# Fitting a minibinder to an ADP-ribosyl cyclase

A binder at this site must cover exposed hydrophobic side chains while accommodating charged neighbours that are costly to strip of water. The target is an NPAAA-clade ADP-ribosyl cyclase/cyclic ADP-ribose hydrolase, possibly a single domain of it.

Target sequence: MAQHDEEESLGFPYDVFLSFRGEDTREKFIGHLRSALSRKGIITFIDDKNLEMGESISPALSKAIEQSRVFIIVFSENYASSRWCLDELVLILQRSKNGHKKQRVFPIFYHVDPSDIMNQSNRYGEHMIAHQNKLGKDSQRVKNWRSALTEVSGFPGDHFTTGYVPTIFLLF

Starting binder, with two helices and 72 residues: MKDKSLSKLDQEFYKAQEEYWDRFEKRFKRSSSPGSGSSSSDDEFFAAAFAEFFAAFIELDREDDDLLPPSR

Structure prediction before any mutation:
């Protein structure tokens, strides 16, 4: 089988990269989503190793992000409590802008209000303050995390001006 | 928001997404009370509806790979 053809930057080995906080979601929504995507023949990369050691993104994870057509990011109550999830989010946004073909990011708001992500308020605010207290107020890593959260939640209306986020997201 | 920064495929993506969520919302309102927390069956229904929409988008995106070169 052909390996990564440099002459053709078309196509992606993965249709979807799933980013999620397993503690909140793995045995509930994520399980159903994985099954549904599989039944549709959608090739999905799932980082099941939320327990992985290390503070840096592995080369294998970085490659999977480069090789994924769409990123589905399932925001849940404790998503931002995980530095792993936040580092992953930053890398996703960085790589999705630099590819030869546009890679798309699709947030799903699972029992969370998108405005809390955008503004880092309520539960998300608590997580970001805790990170700031631990890493320092001027931490570039924390600044990057905050920027990523605001960006991925979208400007109100950029992704959602046509009713993109229907009422049903708020029922989760 | 600004349309000029959105490609044709992005516009189709959001349009298809809106159509799927509108259909899903109408079905959900008919079958359950508003404002209550989701159940396990709601998670399954939502995941299935999302995957159906998503599969349709993936097919469109794959076809765009073949029709238009990514560069210039």
């Amino acid at each position: 089988m052909a390996q990564h053809d440099e002459e053709e930057s078309l196509g992606f080995p993965y249709d979807v990269f799933l980013s999620f906080r397993g503690e909140d979601t793995r045995e509930k929504f994520i399980g159903h989503l994985r099954s549904a995507l599989s039944r549709k023949g959608i090739i999905t990369f799932i980082d099941d190793k939320n327990l992985e050691m290390g503070e840096s993104i592995s080369p294998a994870l970085s490659k999977a992000i480069e090789q994924s057509r769409v990123f589905i990011i399932v925001f849940s109550e404790n998503y931002a409590s995980s530095r792993w999830c936040l580092d992953e989010l930053v890398l996703i946004l960085q790589r999705s802008k630099n590819g030869h073909k546009k890679q798309r990011v699709f947030p799903i708001f699972y029992h969370v209000d998108p405005s809390d992500i955008m503004n880092q308020s309520n539960r998300y605010g608590e997580h970001m303050i805790a990170h700031q207290n631990k890493l320092g107020k001027d931490s570039q890593r924390v600044k990057n995390w905050r920027s990523a959260l605001t960006e991925v939640s979208g400007f109100p209306g950029d992704h959602f001006t046509t009713g993109y986020v229907p009422t049903i997201f708020l029922l989760f | 928001m600004k349309d000029k920064s959105l490609s044709k495929l992005d516009q189709e993506f959001y349009k298809a997404q809106e159509e799927y969520w509108d259909r899903f919302e109408k079905r959900f309102k008919r079958s359950s009370s508003p404002g209550s927390g989701s159940s396990s069956s709601d998670d399954e229904f939502f995941a299935a509806a999302f995957a159906e929409f998503f599969a349709a988008f993936i097919e469109l995106d794959r076809e765009d790979d073949d029709l238009l070169p990514p560069s210039r």

Every structure and binding effect here is computed, not measured. Each round alters the working design, the best so far, and its substitutions carry forward only if the variant ranks higher. Substituted residues are the binder's, and the partners they touch are the target's.

## Round 1: phenylalanine 57 to tyrosine

Phe57, in helix 2, rests against the target's Val70 and Arg104. What does adding a hydroxyl do?

Prediction: The variant ranks higher and becomes the working design. Tyr57 keeps both partners and adds Phe106 as the binder shifts. A polar-tipped ring may suit this boundary between hydrophobic and charged surface.

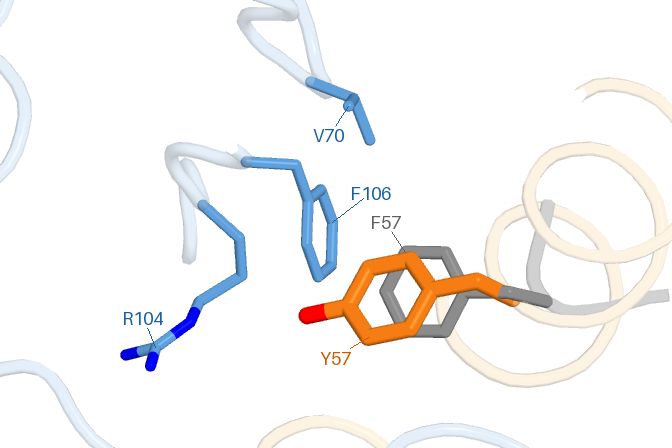
Phenylalanine 57 to tyrosine, with the old side chain gray, the new one orange, and target Val70, Arg104 and Phe106 blue. In every panel, a dashed line is a polar contact in that particular model; the text counts only contacts that most of the models share.

## Round 2: arginine 23 to glycine, glutamate 44 to glutamine, arginine 62 to asparagine

Arg23, in helix 1, has no lasting partner. In helix 2, Glu44 touches His32, and Arg62 forms a salt bridge with Asp15 beside Arg69. What follows from neutralizing all three?

Prediction: Predicted affinity decreases sharply, and the binder cannot be placed reliably. The lost bridge or a helix loosened by glycine could be responsible.

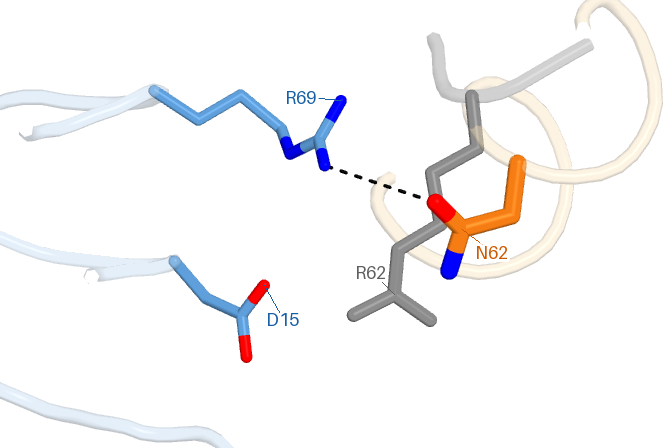
Arginine 62 to asparagine, beside target Asp15 and Arg69.

## Round 3: glutamine 17 to leucine

Gln17, in helix 1, grazes Pro107, Ile108 and Phe109. How does a nonpolar replacement fare?

Prediction: It ranks about level. The binder shifts and Leu17 brushes Phe169, so neither side chain appears to contribute much in this design.

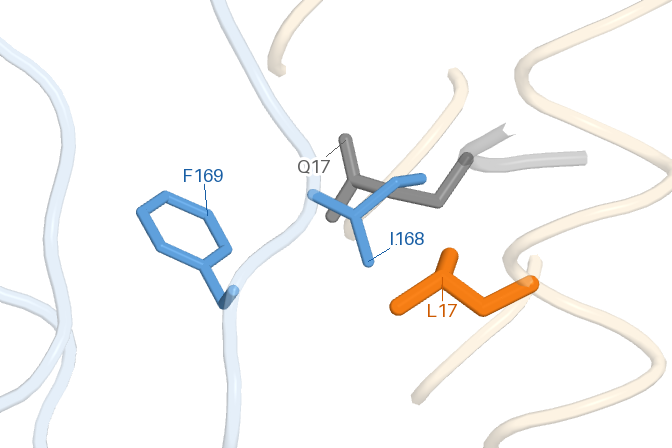
Glutamine 17 to leucine near target Ile168 and Phe169, with the old binder overlaid on the new pose.

## Round 4: leucine 9 to serine

Leu9, in helix 1, makes no persistent contact. Does a small polar residue matter here?

Prediction: The variant ranks lower. In a shifted pose, Ser9 only skims Lys97 and Lys102. The contacts explain little, though serine's weaker helix preference may count.

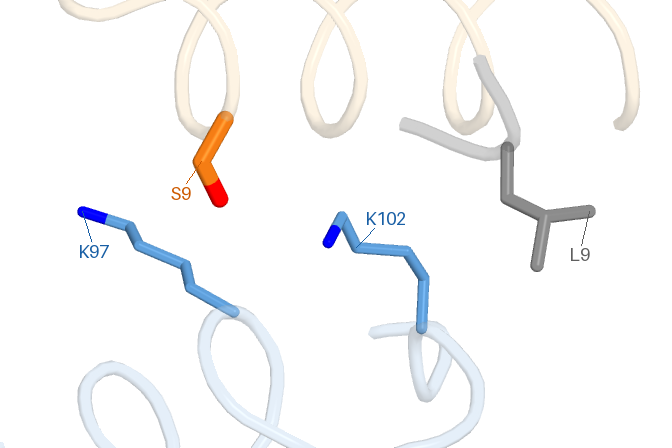
Leucine 9 to serine near target Lys97 and Lys102, with the old binder overlaid on the new pose.

## Round 5: aspartate 43 to proline

Asp43, early in helix 2, lies against Phe29 and hydrogen-bonds to Tyr110. What does proline do?

Prediction: Proline comes out behind in the prediction. It touches Lys28 and Phe29 but leaves Tyr110, suggesting that the hydrogen bond matters.

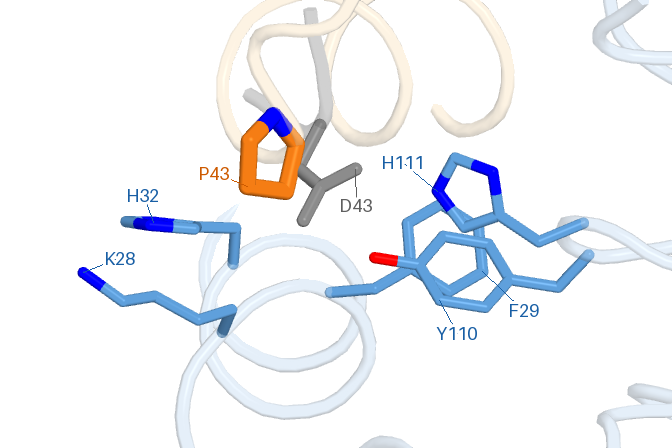
Aspartate 43 to proline, with target Lys28, Phe29 and Tyr110.

## Round 6: tyrosine 14 to glutamine, alanine 55 to glycine, isoleucine 58 to glutamate

Tyr14, in helix 1, lacks a regular partner. In helix 2, Ala55 meets Lys40, and Ile58 meets Asp15, Ile42 and Arg69. How does this combination rank?

Prediction: It ranks far lower, with no dependable binding arrangement. Glutamate may repel Asp15 and glycine may weaken the helix, but their effects cannot be separated.

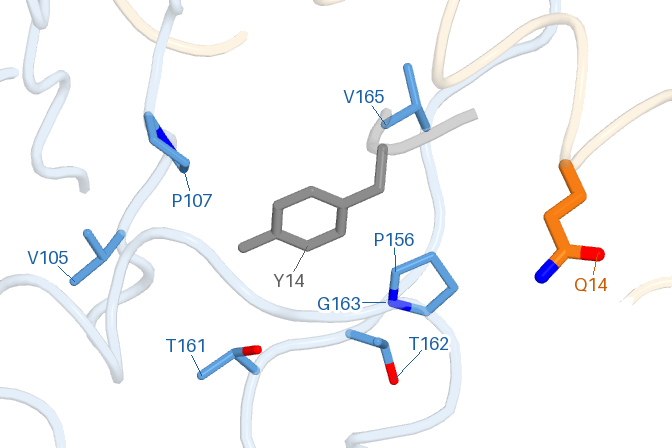
Tyrosine 14 to glutamine, overlaid on the earlier pose near target Pro107 and Pro156.

## Round 7: glutamate 19 to glycine, phenylalanine 46 to tyrosine, phenylalanine 54 to methionine

Glu19, in helix 1, is unengaged. In helix 2, Phe46 grazes Phe29, while Phe54 nestles among Leu37, Ile72, Phe106 and Ile108. What is the net effect?

Prediction: Predicted affinity is essentially unchanged. Tyr46 packs more extensively and hydrogen-bonds to Asp158, and Met54 trades Ile108 for Val16, Ile42 and Val70. The pocket seems to accept a flexible hydrophobic residue, though gains and losses may cancel.

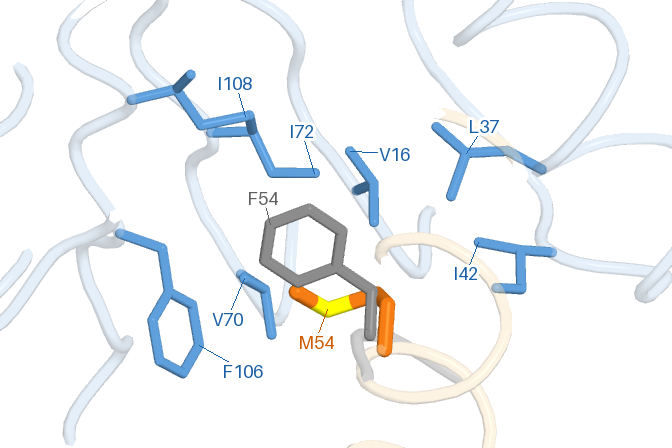
Phenylalanine 54 to methionine, among target Val16, Leu37, Ile72 and Phe106.

## Round 8: alanine 55 to valine

Ala55 sits against Lys40. What happens when it grows?

Prediction: Valine ranks lower. It also reaches Ile42, but the binder moves and its Ala51 loses the target's Leu37. Branching may crowd this spot or strain the helix.

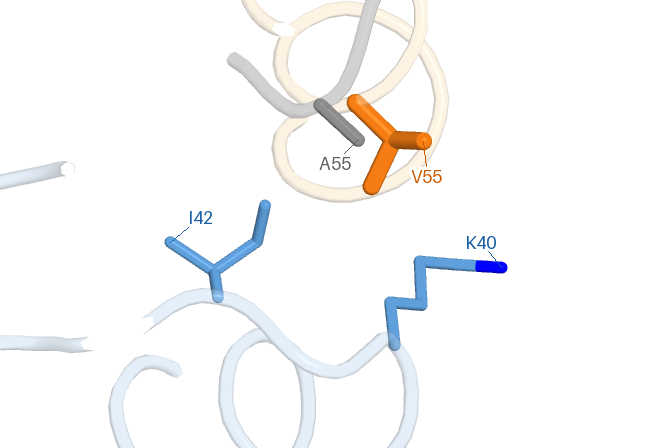
Alanine 55 to valine, beside target Lys40 and Ile42.

## Round 9: aspartate 43 to alanine

Asp43 touches Phe29 and bonds to Tyr110. How does helix-friendly alanine compare?

Prediction: Predicted affinity decreases. Ala43 retains only Phe29. Both replacements here lose Tyr110, which points to that bond more than to any peculiarity of proline.

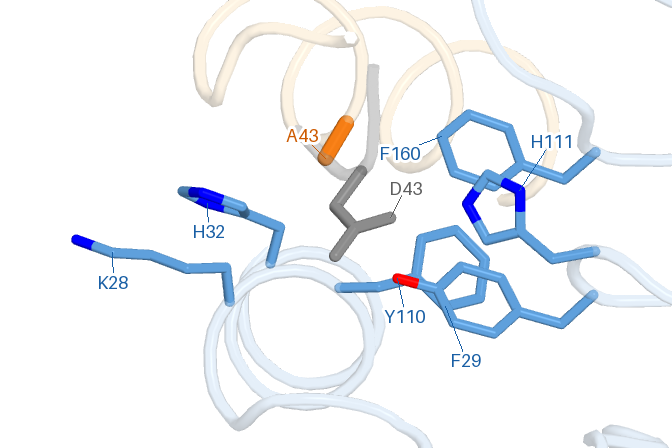
Aspartate 43 to alanine, with target Phe29 and Tyr110.

## Round 10: glutamate 12 to isoleucine

Glu12, in helix 1, has no stable target contact. Does removing its charge matter?

Prediction: The two designs come out about even. Ile12 is equally unengaged, probably lying outside the interface.

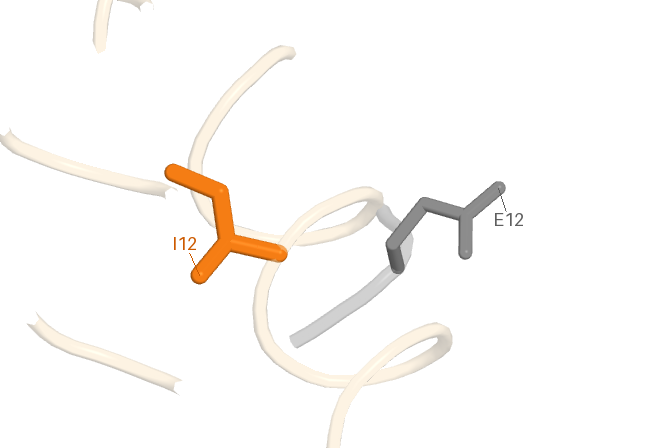
Glutamate 12 to isoleucine, with the old binder overlaid on the new pose and no target residue nearby.

## Round 11: lysine 4 to alanine, phenylalanine 28 to lysine, phenylalanine 53 to tyrosine

Lys4 and Phe28, in helix 1, lack lasting partners, while Phe53, in helix 2, leans on Phe106. What do these substitutions do together?

Prediction: The variant comes out far ahead in the prediction and becomes the working design. None of the new residues consistently touches the target, but the binder resettles. Its Asp10 meets His159, its Gln17 hydrogen-bonds to the backbone of Phe109, and its Asp61 gains a backbone hydrogen bond with Lys101. The benefit seems indirect and cannot be assigned to one substitution.

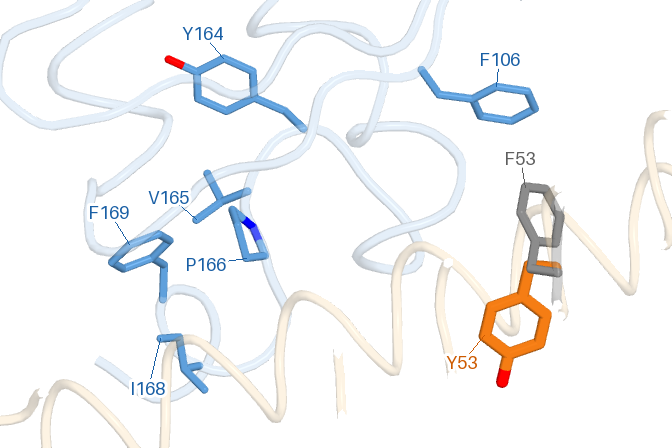
Phenylalanine 53 to tyrosine, near target Phe106, Tyr164 and Phe169.

## Round 12: serine 39 to glutamine, aspartate 42 to isoleucine, isoleucine 58 to valine

Ser39, in the connecting loop, and Asp42, in helix 2, are unengaged. Ile58 touches Asp15, Ile42 and Arg69. Where does this variant land?

Prediction: It ranks far lower. Val58 keeps the same partners and Gln39 gains a hydrogen bond to His111, so the contacts do not explain the drop. Valine may fill its space less fully, or Asp42 may stabilize the helix's start.

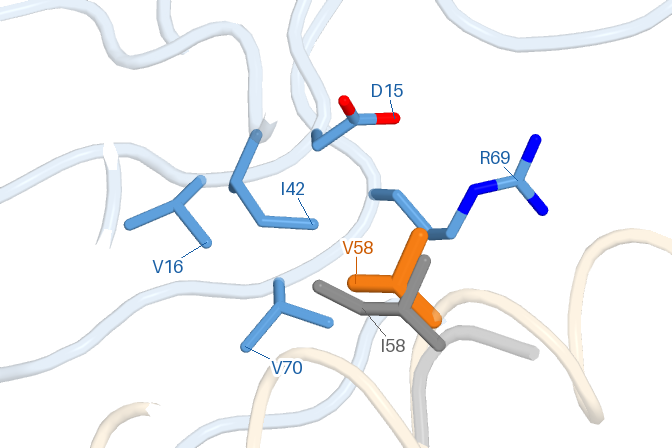
Isoleucine 58 to valine, with target Asp15, Ile42 and Arg69.

## Round 13: glutamate 18 to aspartate, phenylalanine 54 to tyrosine, isoleucine 58 to asparagine

Glu18, in helix 1, hydrogen-bonds to the backbone of Ile168. Phe54 occupies the pocket around Ile72, and Ile58 adjoins Ile42. What follows from shortening the first and making the others more polar?

Prediction: Predicted affinity decreases steeply, and no trustworthy pose emerges. Burying polar groups against hydrophobic surface is a plausible cause, though Asp18 may also fall short of Ile168.

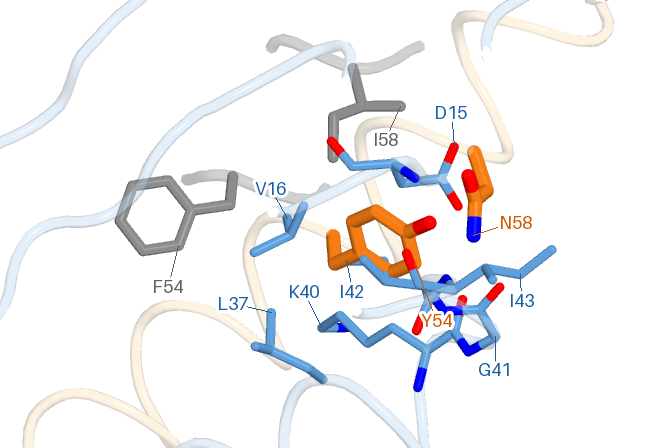
Phenylalanine 54 to tyrosine and isoleucine 58 to asparagine, overlaid on the earlier pose near target Asp15, Leu37 and Ile42.

## Round 14: glutamine 17 to leucine, tyrosine 20 to phenylalanine, serine 71 to proline

In helix 1, Gln17 now bonds to the backbone of Pro107 and Phe109, and Tyr20 touches Phe29 and Tyr110. Ser71, in the tail, has no partner. How do less polar residues fare?

Prediction: They come out far behind in the prediction. None holds a contact, and the binder's Asp10 and Tyr14 lose His159. Leucine was neutral in round 3 but now removes backbone bonds, which may explain part of the loss.

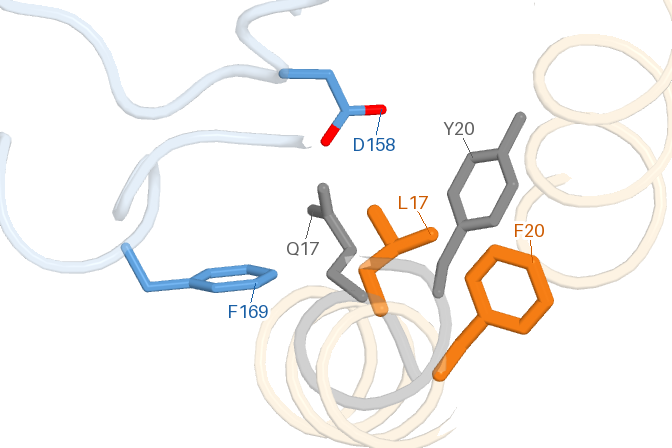
Glutamine 17 to leucine and tyrosine 20 to phenylalanine near target Asp158 and Phe169, with the old binder overlaid on the new pose.

## Round 15: tyrosine 14 to leucine, phenylalanine 24 to serine, aspartate 65 to phenylalanine

In helix 1, Tyr14 now covers Pro107, Pro156, His159 and Phe160, and Phe24 meets His111. Asp65, in helix 2, forms salt bridges with Arg69 and Lys101. What changes?

Prediction: The variant ranks lower. Leu14 merely brushes Phe172, Ser24 hydrogen-bonds to His111, and Phe65 rests on Lys102. These contacts probably fail to replace the lost ring packing and charge pairs.

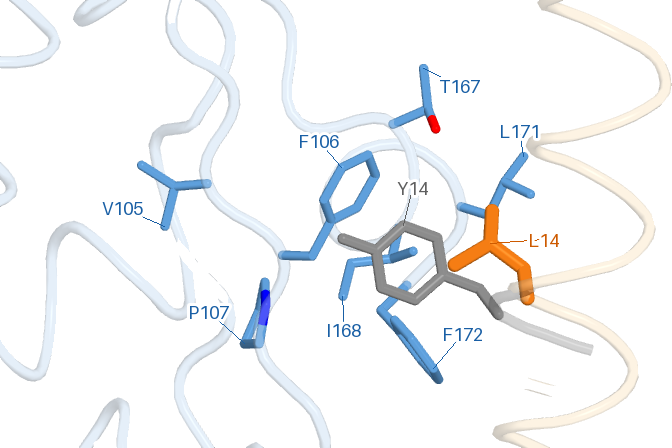
Tyrosine 14 to leucine, near target Pro107 and Phe172.

## Round 16: serine 38 to methionine, phenylalanine 54 to histidine, aspartate 65 to threonine

Ser38, in the loop, grazes His111. Phe54 contacts Leu37, Ile72, Phe106 and Ile108, and Asp65 pairs with Arg69 and Lys101. How does this set compare?

Prediction: Predicted affinity decreases greatly. Met38 settles against His111, but His54 keeps only Ile72 and Phe106, and Thr65 offers just a hydrogen bond to Arg69. A polar ring in the pocket and the missing salt bridges may both contribute.

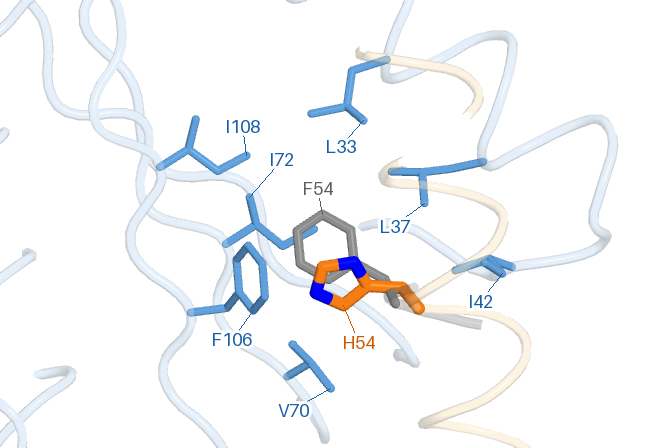
Phenylalanine 54 to histidine, among target Leu37, Ile72, Phe106 and Ile108.

## What the predictions favor

The best design comes from round 11 and ranks far higher than the start. It combines lysine 4 to alanine, phenylalanine 28 to lysine, phenylalanine 53 to tyrosine and phenylalanine 57 to tyrosine.

Final sequence: MKDASLSKLDQEFYKAQEEYWDRFEKRKKRSSSPGSGSSSSDDEFFAAAFAEYFAAYIELDREDDDLLPPSR

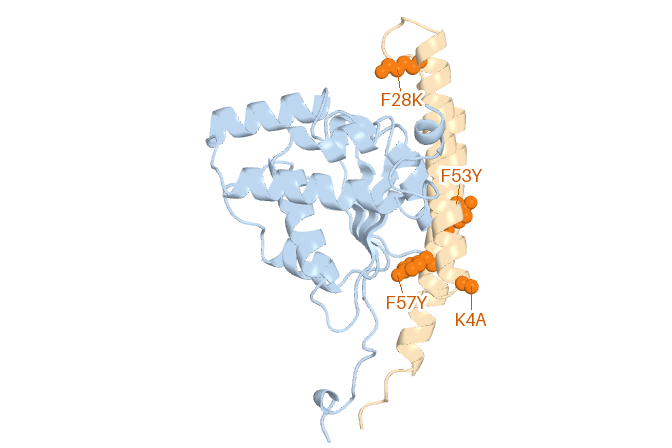
The final complex, with the target pale blue, the binder pale orange and the substituted side chains as orange spheres.

On binder helix 2, the predictions favor hydrophobic Phe50, Phe54 and Ile58, a compact Ala55, and Tyr57 beside the target's Arg104. Around this core, binder Asp43 bonds to target Tyr110, binder Arg62 pairs with target Asp15, and binder Asp61 and Asp65 pair with target Arg69 and Lys101. Helix 1 adds aromatic packing, notably through Tyr14, and bonds to the target's backbone through Gln17 and Glu18.

Single substitutions argue against serine at binder position 9, valine at 55, and removing the hydrogen bond at 43. Combined substitutions suggest, less certainly, avoiding polar residues at 54 and 58, shortening Ile58, or giving up the salt bridges at 62 and 65.